Student: The target is GMP synthase, or possibly one domain of it: MRIGLLQCDDVAPELREAHGNYPGMFAALFHKVDPALEFVVWRCQDGEIPDDIDAVDAWLTTGSKHGVNDGLAWVDDLCGFVRRLWEAGKPLVGICFGHQLMAKALGGAVVKSPKGWGVGMSFNRVETGTEWMAPWQPSLDLLVSHQDQVSELPLQTRVLAGSDFCPFYLIQIGAHFLGVQGHPEFTKPYSRDLMALRAELVGEERVREGEASLSAPVDDTLMVRWILNFMRRAMEGR

The starting design is a 67-residue minibinder: MDPYKKFVRRVRPLFKKYGLTQEEGDEVVAKMNELRRANPEGNDEETFKKQAEILEEFIKELKKRNQ

A model of the two together, with the target as the first chain:
Amino acid sequence: MRIGLLQCDDVAPELREAHGNYPGMFAALFHKVDPALEFVVWRCQDGEIPDDIDAVDAWLTTGSKHGVNDGLAWVDDLCGFVRRLWEAGKPLVGICFGHQLMAKALGGAVVKSPKGWGVGMSFNRVETGTEWMAPWQPSLDLLVSHQDQVSELPLQTRVLAGSDFCPFYLIQIGAHFLGVQGHPEFTKPYSRDLMALRAELVGEERVREGEASLSAPVDDTLMVRWILNFMRRAMEGR
Amino acid sequence: MDPYKKFVRRVRPLFKKYGLTQEEGDEVVAKMNELRRANPEGNDEETFKKQAEILEEFIKELKKRNQ
């Protein structure tokens, strides 16, 4: 299976030596589950938006330090491409920024959350199970780094997992779009370093909570199994 | 406001008004996408109003078929 990676950011220069860049982090994680996966990367933050919705089998976005409401031209162009994928029934999975982008592109809304930053671990209940959630688990716990949240859902959106902090954590839009607020591609060392780099923006108390949470297990490979099951099911035209 | 969001705001009340099932909602979204593909440049208020009227008639016919 070929996955089109819609890259929406780079790892900060300060952290890149130790951690690499997001395309490599996604490939390393996904190859733990299926080493035959092929990734084709478009640098969307540089204005490189795909032309051909059929260039790959399924699409995946990265996160970004940018907000979907920042008025950036490449974000608007990417929303247009996302709408083309949607209208044509092409599979898309949105990670963090991409989760929010999908919601915005399809008539939902994204806001800066009055609850503040989510950092470190997030602990979420599965509200609704689906056939592609195999292996089954009643919870989904991933690393997060976000200030914004989806506040209004698109039409035909099911909320599959969430928490009091982030109610719309895992959402399915129709049959072929899936969005998750968490970062399966983050490692705990990367999460710690990112919190330290952003401590002034995030705030001392929230960083302390995030750091303390890193002792909990992460569902990173489970999320990849669910993503791949979803993509394969969506490719069958469900 | 984003033109696509304006369209969704016109359509969203119809889902509640007619109490669409999951399957019926999927059919309505497919019809929405058909209308959008047929007029990709139609992002004005009059076009959205007309498309919402077409969708409401589609919904009525769908509910009749499912009675």
């Amino acid at each position: 299976m070929r996955i089109g990676l819609l890259q929406c950011d780079d790892v900060a220069p300060e952290l890149r030596e130790a951690h690499g860049n997001y395309p490599g982090m996604f490939a390393a994680l996904f190859h733990k589950v299926d080493p035959a996966l092929e990734f084709v990367v478009w640098r969307c933050q540089d204005g490189e938006i795909p032309d051909d919705i059929d260039a790959v089998d399924a699409w995946l976005t990265t996160g970004s330090k940018h907000g979907v409401n920042d008025g950036l031209a490449w974000v608007d162009d990417l929303c247009g491409f996302v709408r083309r994928l949607w209208e044509a029934g092409k599979p898309l999975v949105g990670i963090c920024f991409g989760h929010q982008l999908m919601a915005k592109a399809l008539g939902g809304a994204v806001v800066k959350s009055p609850k503040g930053w989510g950092v470190g671990m997030s602990f979420n209940r599965v509200e609704t199970g689906t056939e592609w959630m195999a292996p089954w688990q009643p919870s989904l716990d991933l690393l997060v780094s976000h200030q914004d949240q989806v506040s209004e859902l698109p039409l035909q959106t099911r909320v599959l997992a969430g928490s009091d902090f982030c109610p719309f954590y895992l959402i399915q839009i129709g049959a072929h779009f899936l969005g998750v607020q968490g970062h399966p591609e983050f490692t705990k060392p990367y999460s710690r370093d990112l919190m330290a780099l952003r401590a002034e923006l995030v705030g001392e108390e929230r960083v302390r909570e995030g750091e303390a949470s890193l002792s909990a297990p992460v569902d990173d490979t489970l999320m990849v199994r669910w993503i791949l099951n979803f993509m394969r099911r969506a490719m069958e035209g469900r | 406001m984003d033109p696509y969001k304006k369209f969704v705001r016109r359509v969203r009340p119809l889902f509640k008004k007619y109490g669409l099932t999951q399957e019926e909602g999927d059919e309505v979204v497919a019809k929405m996408n058909e209308l959008r593909r047929a007029n990709p440049e139609g992002n004005d208020e009059e076009t959205f109003k007309k498309q919402a009227e077409i969708l409401e008639e589609f919904i009525k016919e769908l509910k009749k078929r499912n009675q």

Where do they meet?

Tutor: All structures and binding effects here are computed, not measured. The target site has a helical side (R83, W86, E87, A88, A105, L106), loops (G107, G108, L153 to Q156) and neighboring strands (A109, T157, R158). The binder lays helices 1 and 2 across it, while its D2 forms a salt bridge with R83. Residues numbered 83 or higher are the target's; lower numbers, and all substitutions, are the binder's.

Student: The first round is Y4D, in helix 1, where the tyrosine rests against R83 and L106. Is it a predicted upgrade for binding?

Tutor: No, a large downgrade, with no reliable bound pose. Aspartate is short and charged, so it probably cannot cover L106 as a ring does.

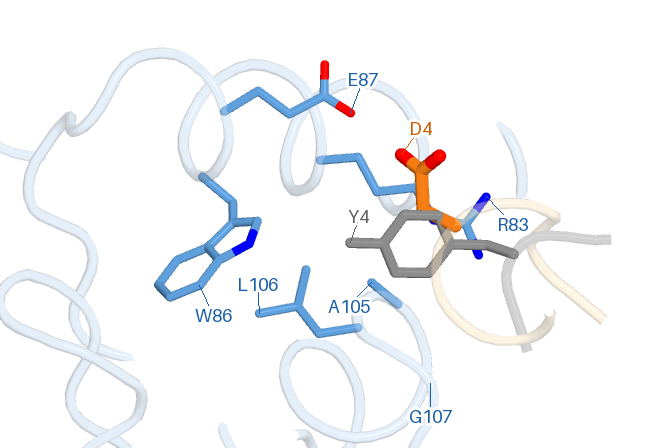
Y4D laid onto the earlier pose near R83 and L106, with the old side chain gray, the new one orange and target residues blue. Only one of the repeated predictions is pictured each time, with dashes for its possible hydrogen bonds; the discussion ignores those that don't recur across predictions.

Student: Next is Q22L/M32R, in helix 2. Q22 has a backbone hydrogen bond with Q156, and M32 touches L155. Does binding stay unchanged?

Tutor: No, predicted binding falls sharply, and the pose becomes uncertain. A charge beside hydrophobic L155 may be costly, but its effect cannot be separated from that of L22.

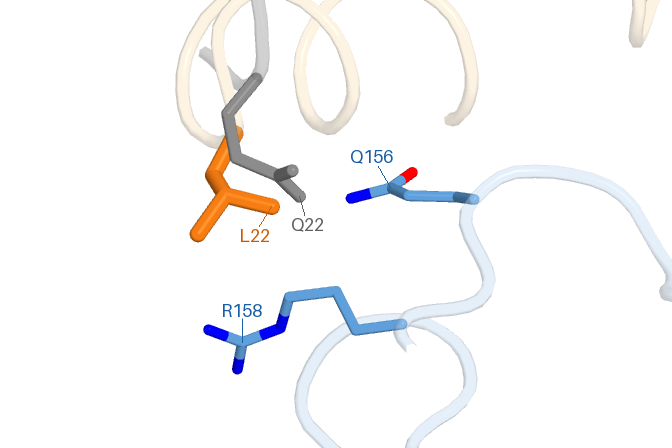
Q22L with target residues Q156 and R158.

Student: Y4S/R12F replaces the ring at R83 and L106, plus a helix 1 arginine that lies along L155 and hydrogen-bonds to the L153 backbone. Is it worth keeping?

Tutor: No, computed binding declines steeply, without a dependable pose. Serine offers little surface and phenylalanine's ring cannot donate that hydrogen bond; either could be responsible.

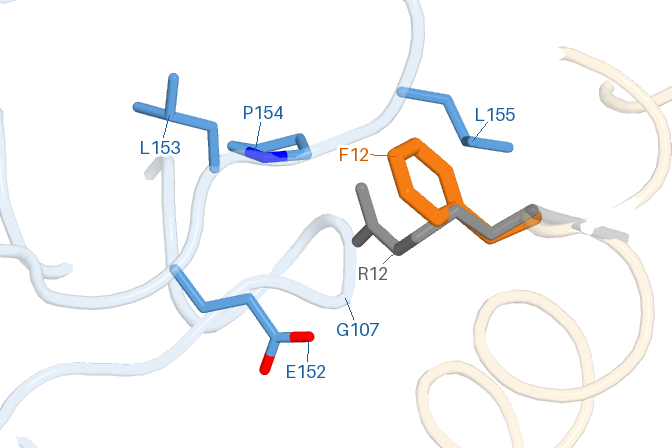
R12F laid onto the earlier pose near L153 and L155.

Student: Y4F/D26S alters the same tyrosine and the helix 2 aspartate that hydrogen-bonds to Q156. Does it outperform the starting design?

Tutor: It is predicted to underperform badly, with no settled placement. The ring survives, so the missing hydroxyl or serine's shorter reach toward Q156 may matter.

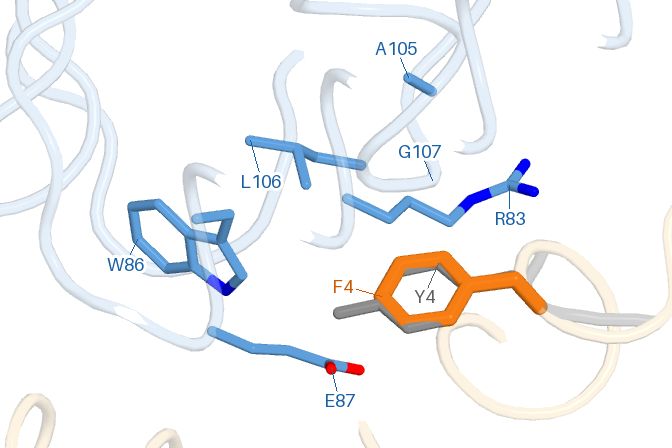
Y4F with R83, E87 and L106.

Student: Does R12D alone, at the contact with L153 and L155, give the target a stronger partner?

Tutor: No, a much weaker one in the prediction, lacking a credible pose. Aspartate presumably can neither donate to the L153 backbone nor stretch along L155, and it brings negative charge toward E152.

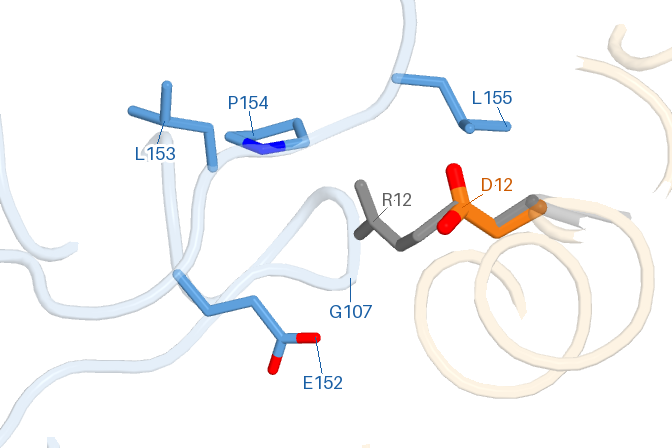
R12D laid onto the earlier pose near E152, L153 and L155.

Student: In helix 1, F15 sits against L155 and Q156. In helix 2, N33 hydrogen-bonds to W86 and touches E87. Is F15T/N33Y an upgrade?

Tutor: No, a large predicted downgrade, and the docking is unresolved. Threonine may leave L155 poorly covered, or tyrosine may crowd W86.

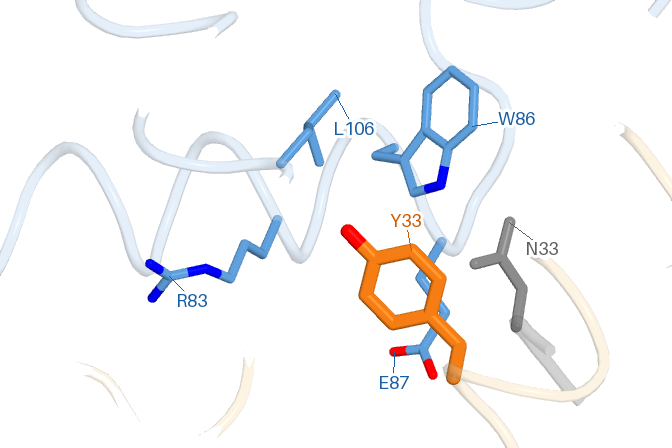
N33Y with W86 and E87.

Student: G25, in helix 2, only grazes Q156. Does G25F leave binding unchanged?

Tutor: No, modelled binding drops heavily, and no clear pose emerges. Glycine's small size may be what lets this helix approach the target loop, leaving no room for a ring.

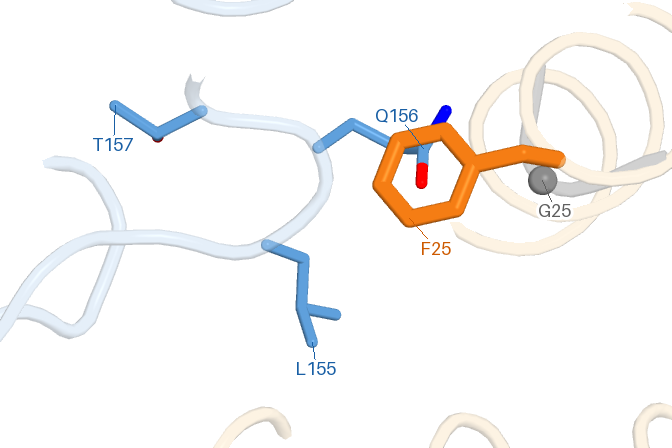
G25F laid onto the earlier pose near L155, Q156 and T157.

Student: Y4F/N33F changes the contacts with R83 and L106 and with W86 and E87. Would it be worth adopting?

Tutor: No, predicted binding declines. F4 touches L106 and G107, while F33 meets R83, W86, E87 and L106. However, the hydrogen bond to W86 disappears, as does the one from binder K5 to the G108 backbone. The added nonpolar contact apparently fails to compensate.

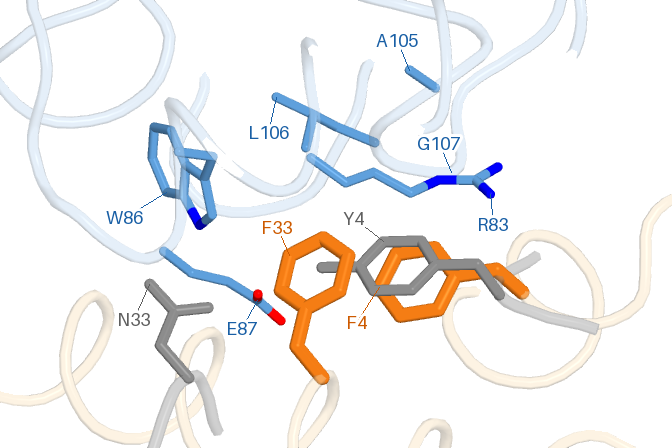
Y4F/N33F with R83, W86, E87, L106 and G107.

Student: V8, in helix 1, touches G107 and L155, and Q22 has its backbone bond with Q156. Does V8Q/Q22N outperform the starting design?

Tutor: It does in the prediction, becoming the best design so far. Q8 still touches L155 and hydrogen-bonds to the backbones of L106 and L155. N22 keeps the Q156 bond and contacts R158. Y4 gains a hydrogen bond to E87 and D26 a salt bridge with R158, though K5 loses its G108 bond. Glutamine's amide plausibly suits the exposed backbone, but neither substitution can take sole credit.

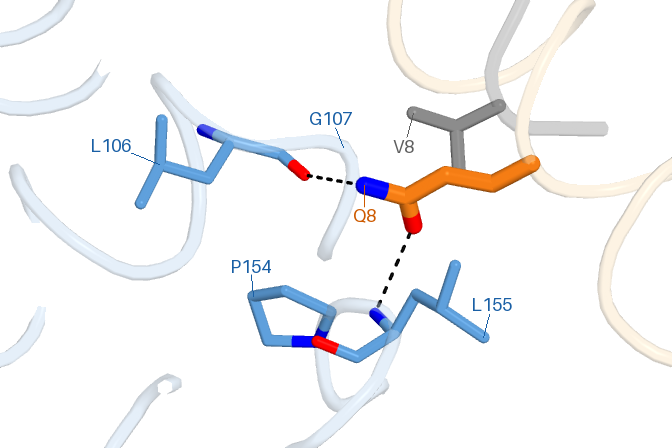
V8Q with L106, G107 and L155.

Student: Building on that, F15H/D26E changes the ring at L155 and Q156 and the aspartate linking Q156 and R158. Is it a stronger partner?

Tutor: No, it is predicted to be far weaker, with no trustworthy pose. Histidine may be too polar for L155, or glutamate too long for aspartate's geometry.

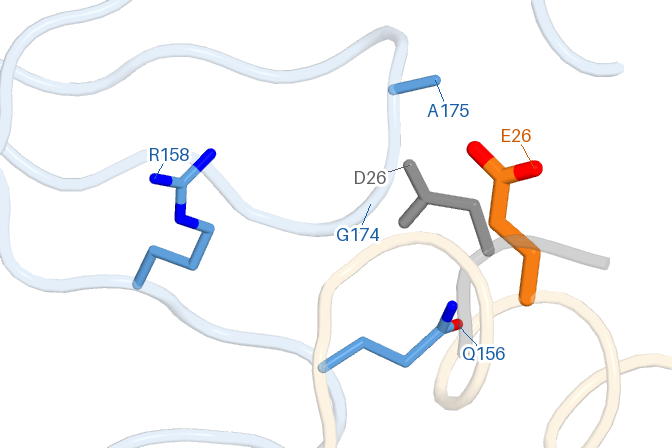
D26E with Q156 and R158.

Student: R10, in helix 1, has no lasting target contact, while N22 meets Q156 and R158. Is R10E/N22R an upgrade?

Tutor: No, a large predicted downgrade. E10 also stays clear of the target. R22 keeps both contacts but puts positive charge near R158. The D26 salt bridge and N33's hydrogen bond to the W86 backbone are lost. Repulsion could contribute in this setting.

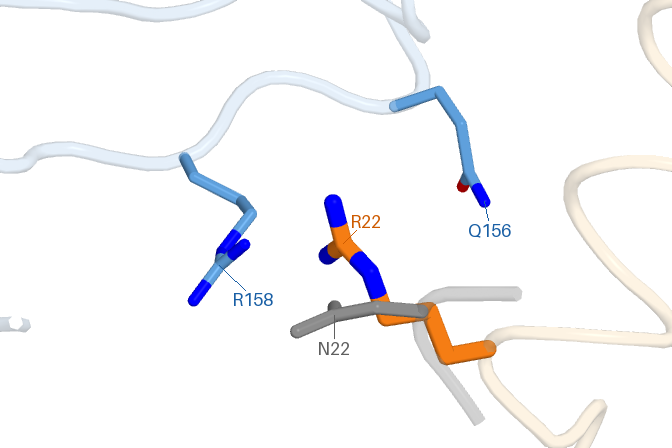
N22R with Q156 and R158.

Student: Q8 bonds to the L106 and L155 backbones. R37, in helix 2, touches E87 and bonds to its backbone. Does Q8M/R37S leave binding unchanged?

Tutor: No, computed binding falls a long way, and the placement is doubtful. Methionine has no amide and serine is probably too short, so both sets of hydrogen bonds are at risk.

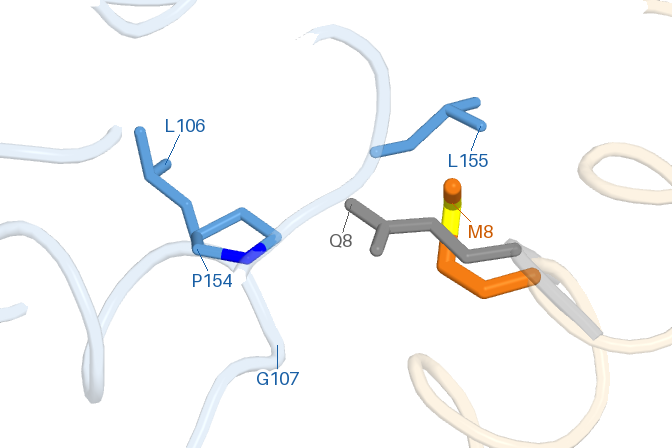
Q8M laid onto the earlier pose near L106 and L155.

Student: Y4Q/Q8F replaces the tyrosine at R83, L106 and E87, and that same glutamine. Is it worth keeping?

Tutor: No, predicted binding declines sharply, with no convincing pose. A ring at position 8 probably does not make up for the one removed at 4, and it may crowd the target backbone.

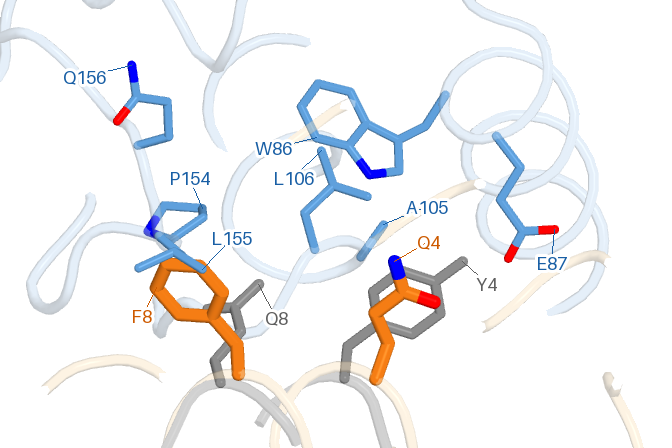
Y4Q/Q8F laid onto the earlier pose near E87, L106 and L155.

Student: Does N22R alone, at the contact with Q156 and R158, outperform the best design so far?

Tutor: It is predicted to underperform by a wide margin. R22 retains those contacts, again with like charges close together. D26 loses its salt bridge, and N33 loses both its bond and its packing with W86. So the earlier drop did not require R10E; arginine seems to unsettle helix 2 in this sequence.

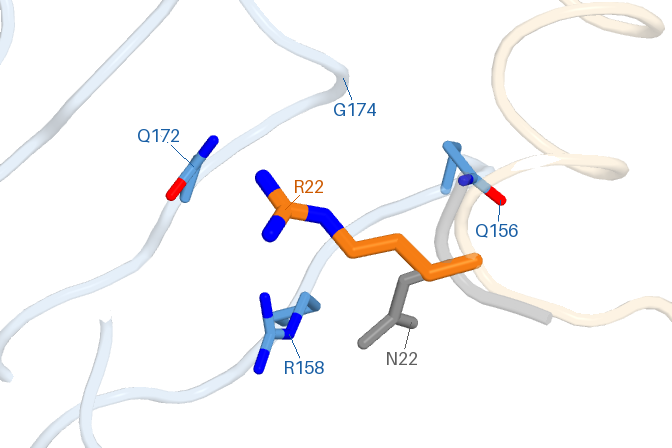
N22R with Q156 and R158.

Student: P13, in helix 1, makes no persistent contact with the target. Does P13A give a stronger partner?

Tutor: No, a much weaker one as modelled, with no reliable pose. The contacts do not explain this. Replacing proline might alter the shape of the helix.

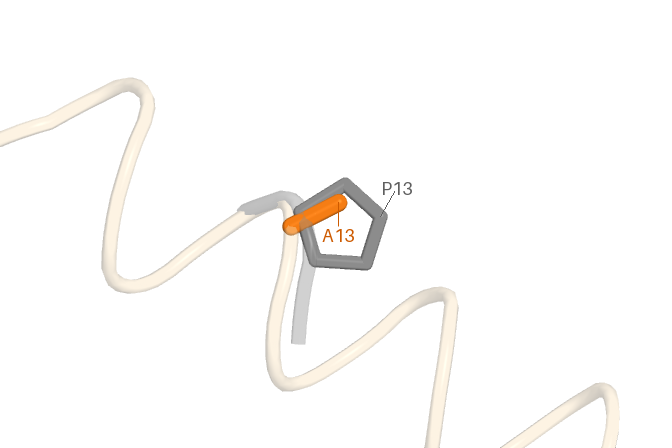
P13A laid onto the earlier pose, with no target residue close enough to draw.

Student: V29, in helix 2, nestles against W86 and Q156, and R37 holds E87. Is V29A/R37L an upgrade?

Tutor: No, a large predicted downgrade, and the pose is unresolved. Alanine may leave a gap beside W86, and leucine's side chain cannot hydrogen-bond to E87.

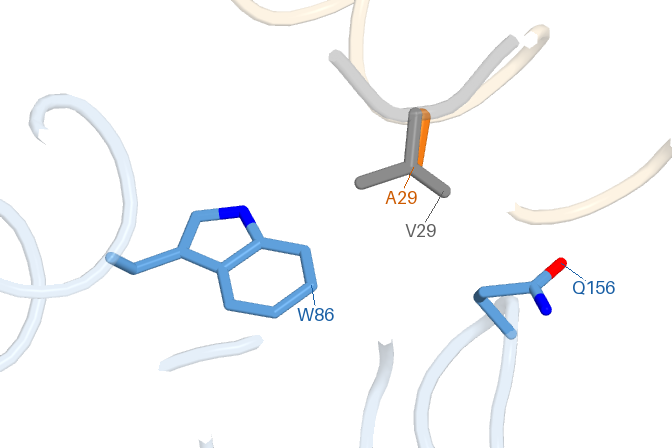
V29A with W86 and Q156.

Student: P13A/N22R combines the substitution away from the target with the one at Q156 and R158. Does binding stay unchanged?

Tutor: No, predicted binding rises, making this the best design so far, although each substitution alone was strongly unfavorable. A13 stays off the target, and R22 keeps the Q156 backbone bond and lies against R158. K5 regains its G108 bond and Q8 touches G107, while Q8's backbone bonds and Y4's bond to E87 go. Perhaps a reshaped helix 1 lets the binder accommodate arginine, but the contacts do not settle it.

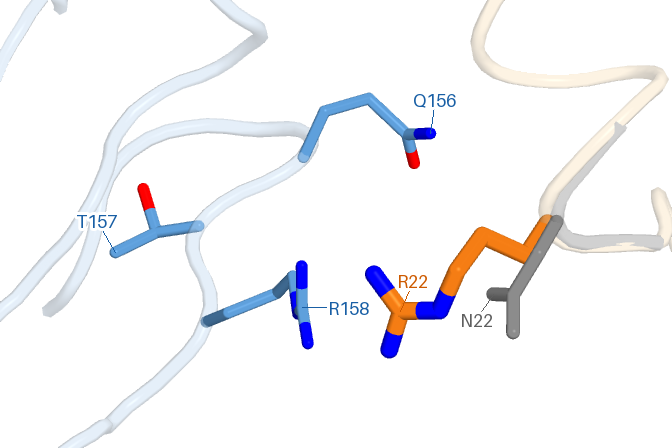
N22R with Q156, T157 and R158, the old binder laid onto the new pose.

Student: K16, in helix 1, has no regular target contact. Is K16E worth adding?

Tutor: Yes, predicted binding improves, and the substitution is kept. E16 has no regular contact either, so the reason is unclear. Glutamate might stabilize this lysine- and arginine-rich helix.

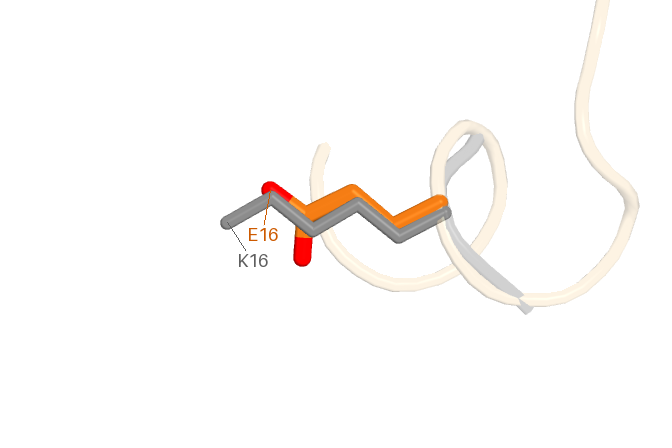
K16E, with no target residue close enough to draw.

Student: Which design comes out best overall?

Tutor: That one, carrying V8Q/P13A/K16E/Q22R relative to the start. It is predicted to bind far better, with a confidently modelled interface. Its sequence is: MDPYKKFQRRVRALFEKYGLTREEGDEVVAKMNELRRANPEGNDEETFKKQAEILEEFIKELKKRNQ

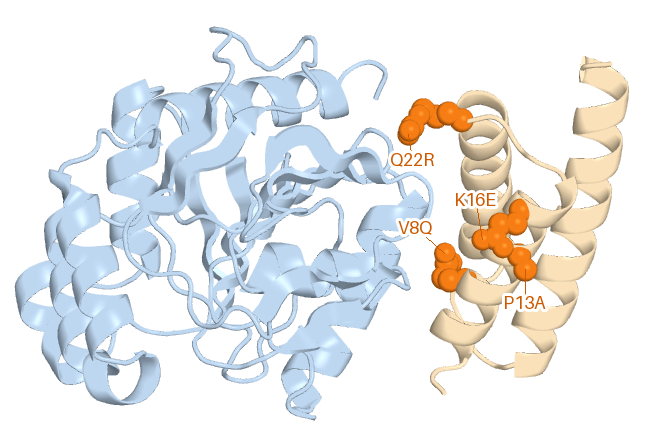
The final complex, with the target pale blue, the binder pale orange and side chains that differ from the start as orange spheres.

Student: So what does this target want from a binder?

Tutor: The predictions favor nonpolar cover edged with polar contacts. Around target L155, that means binder V11, F15 and the long R12, which also bonds to the L153 backbone. Y4 supplies a ring against R83 and L106, D2 pairs with R83, and K5 reaches the G108 backbone. Glutamine suits position 8 beside G107, though its hydrogen bonds do not persist.

On helix 2, they favor compact V29 against W86 and Q156, D26 bonding to Q156, and N33, R36 and R37 around E87, with R36 forming a salt bridge. R22 remains close to the like charge of R158 and is favored only alongside A13. Glutamate is preferred to lysine at 16, away from the interface.

The clearest things to avoid are aspartate at 4 or 12, a bulky ring at 25, and either P13A or N22R without the other. Rings at 8 or 33 and smaller residues at 15, 29 or 37 also fare poorly in the predictions, but only paired substitutions support those warnings.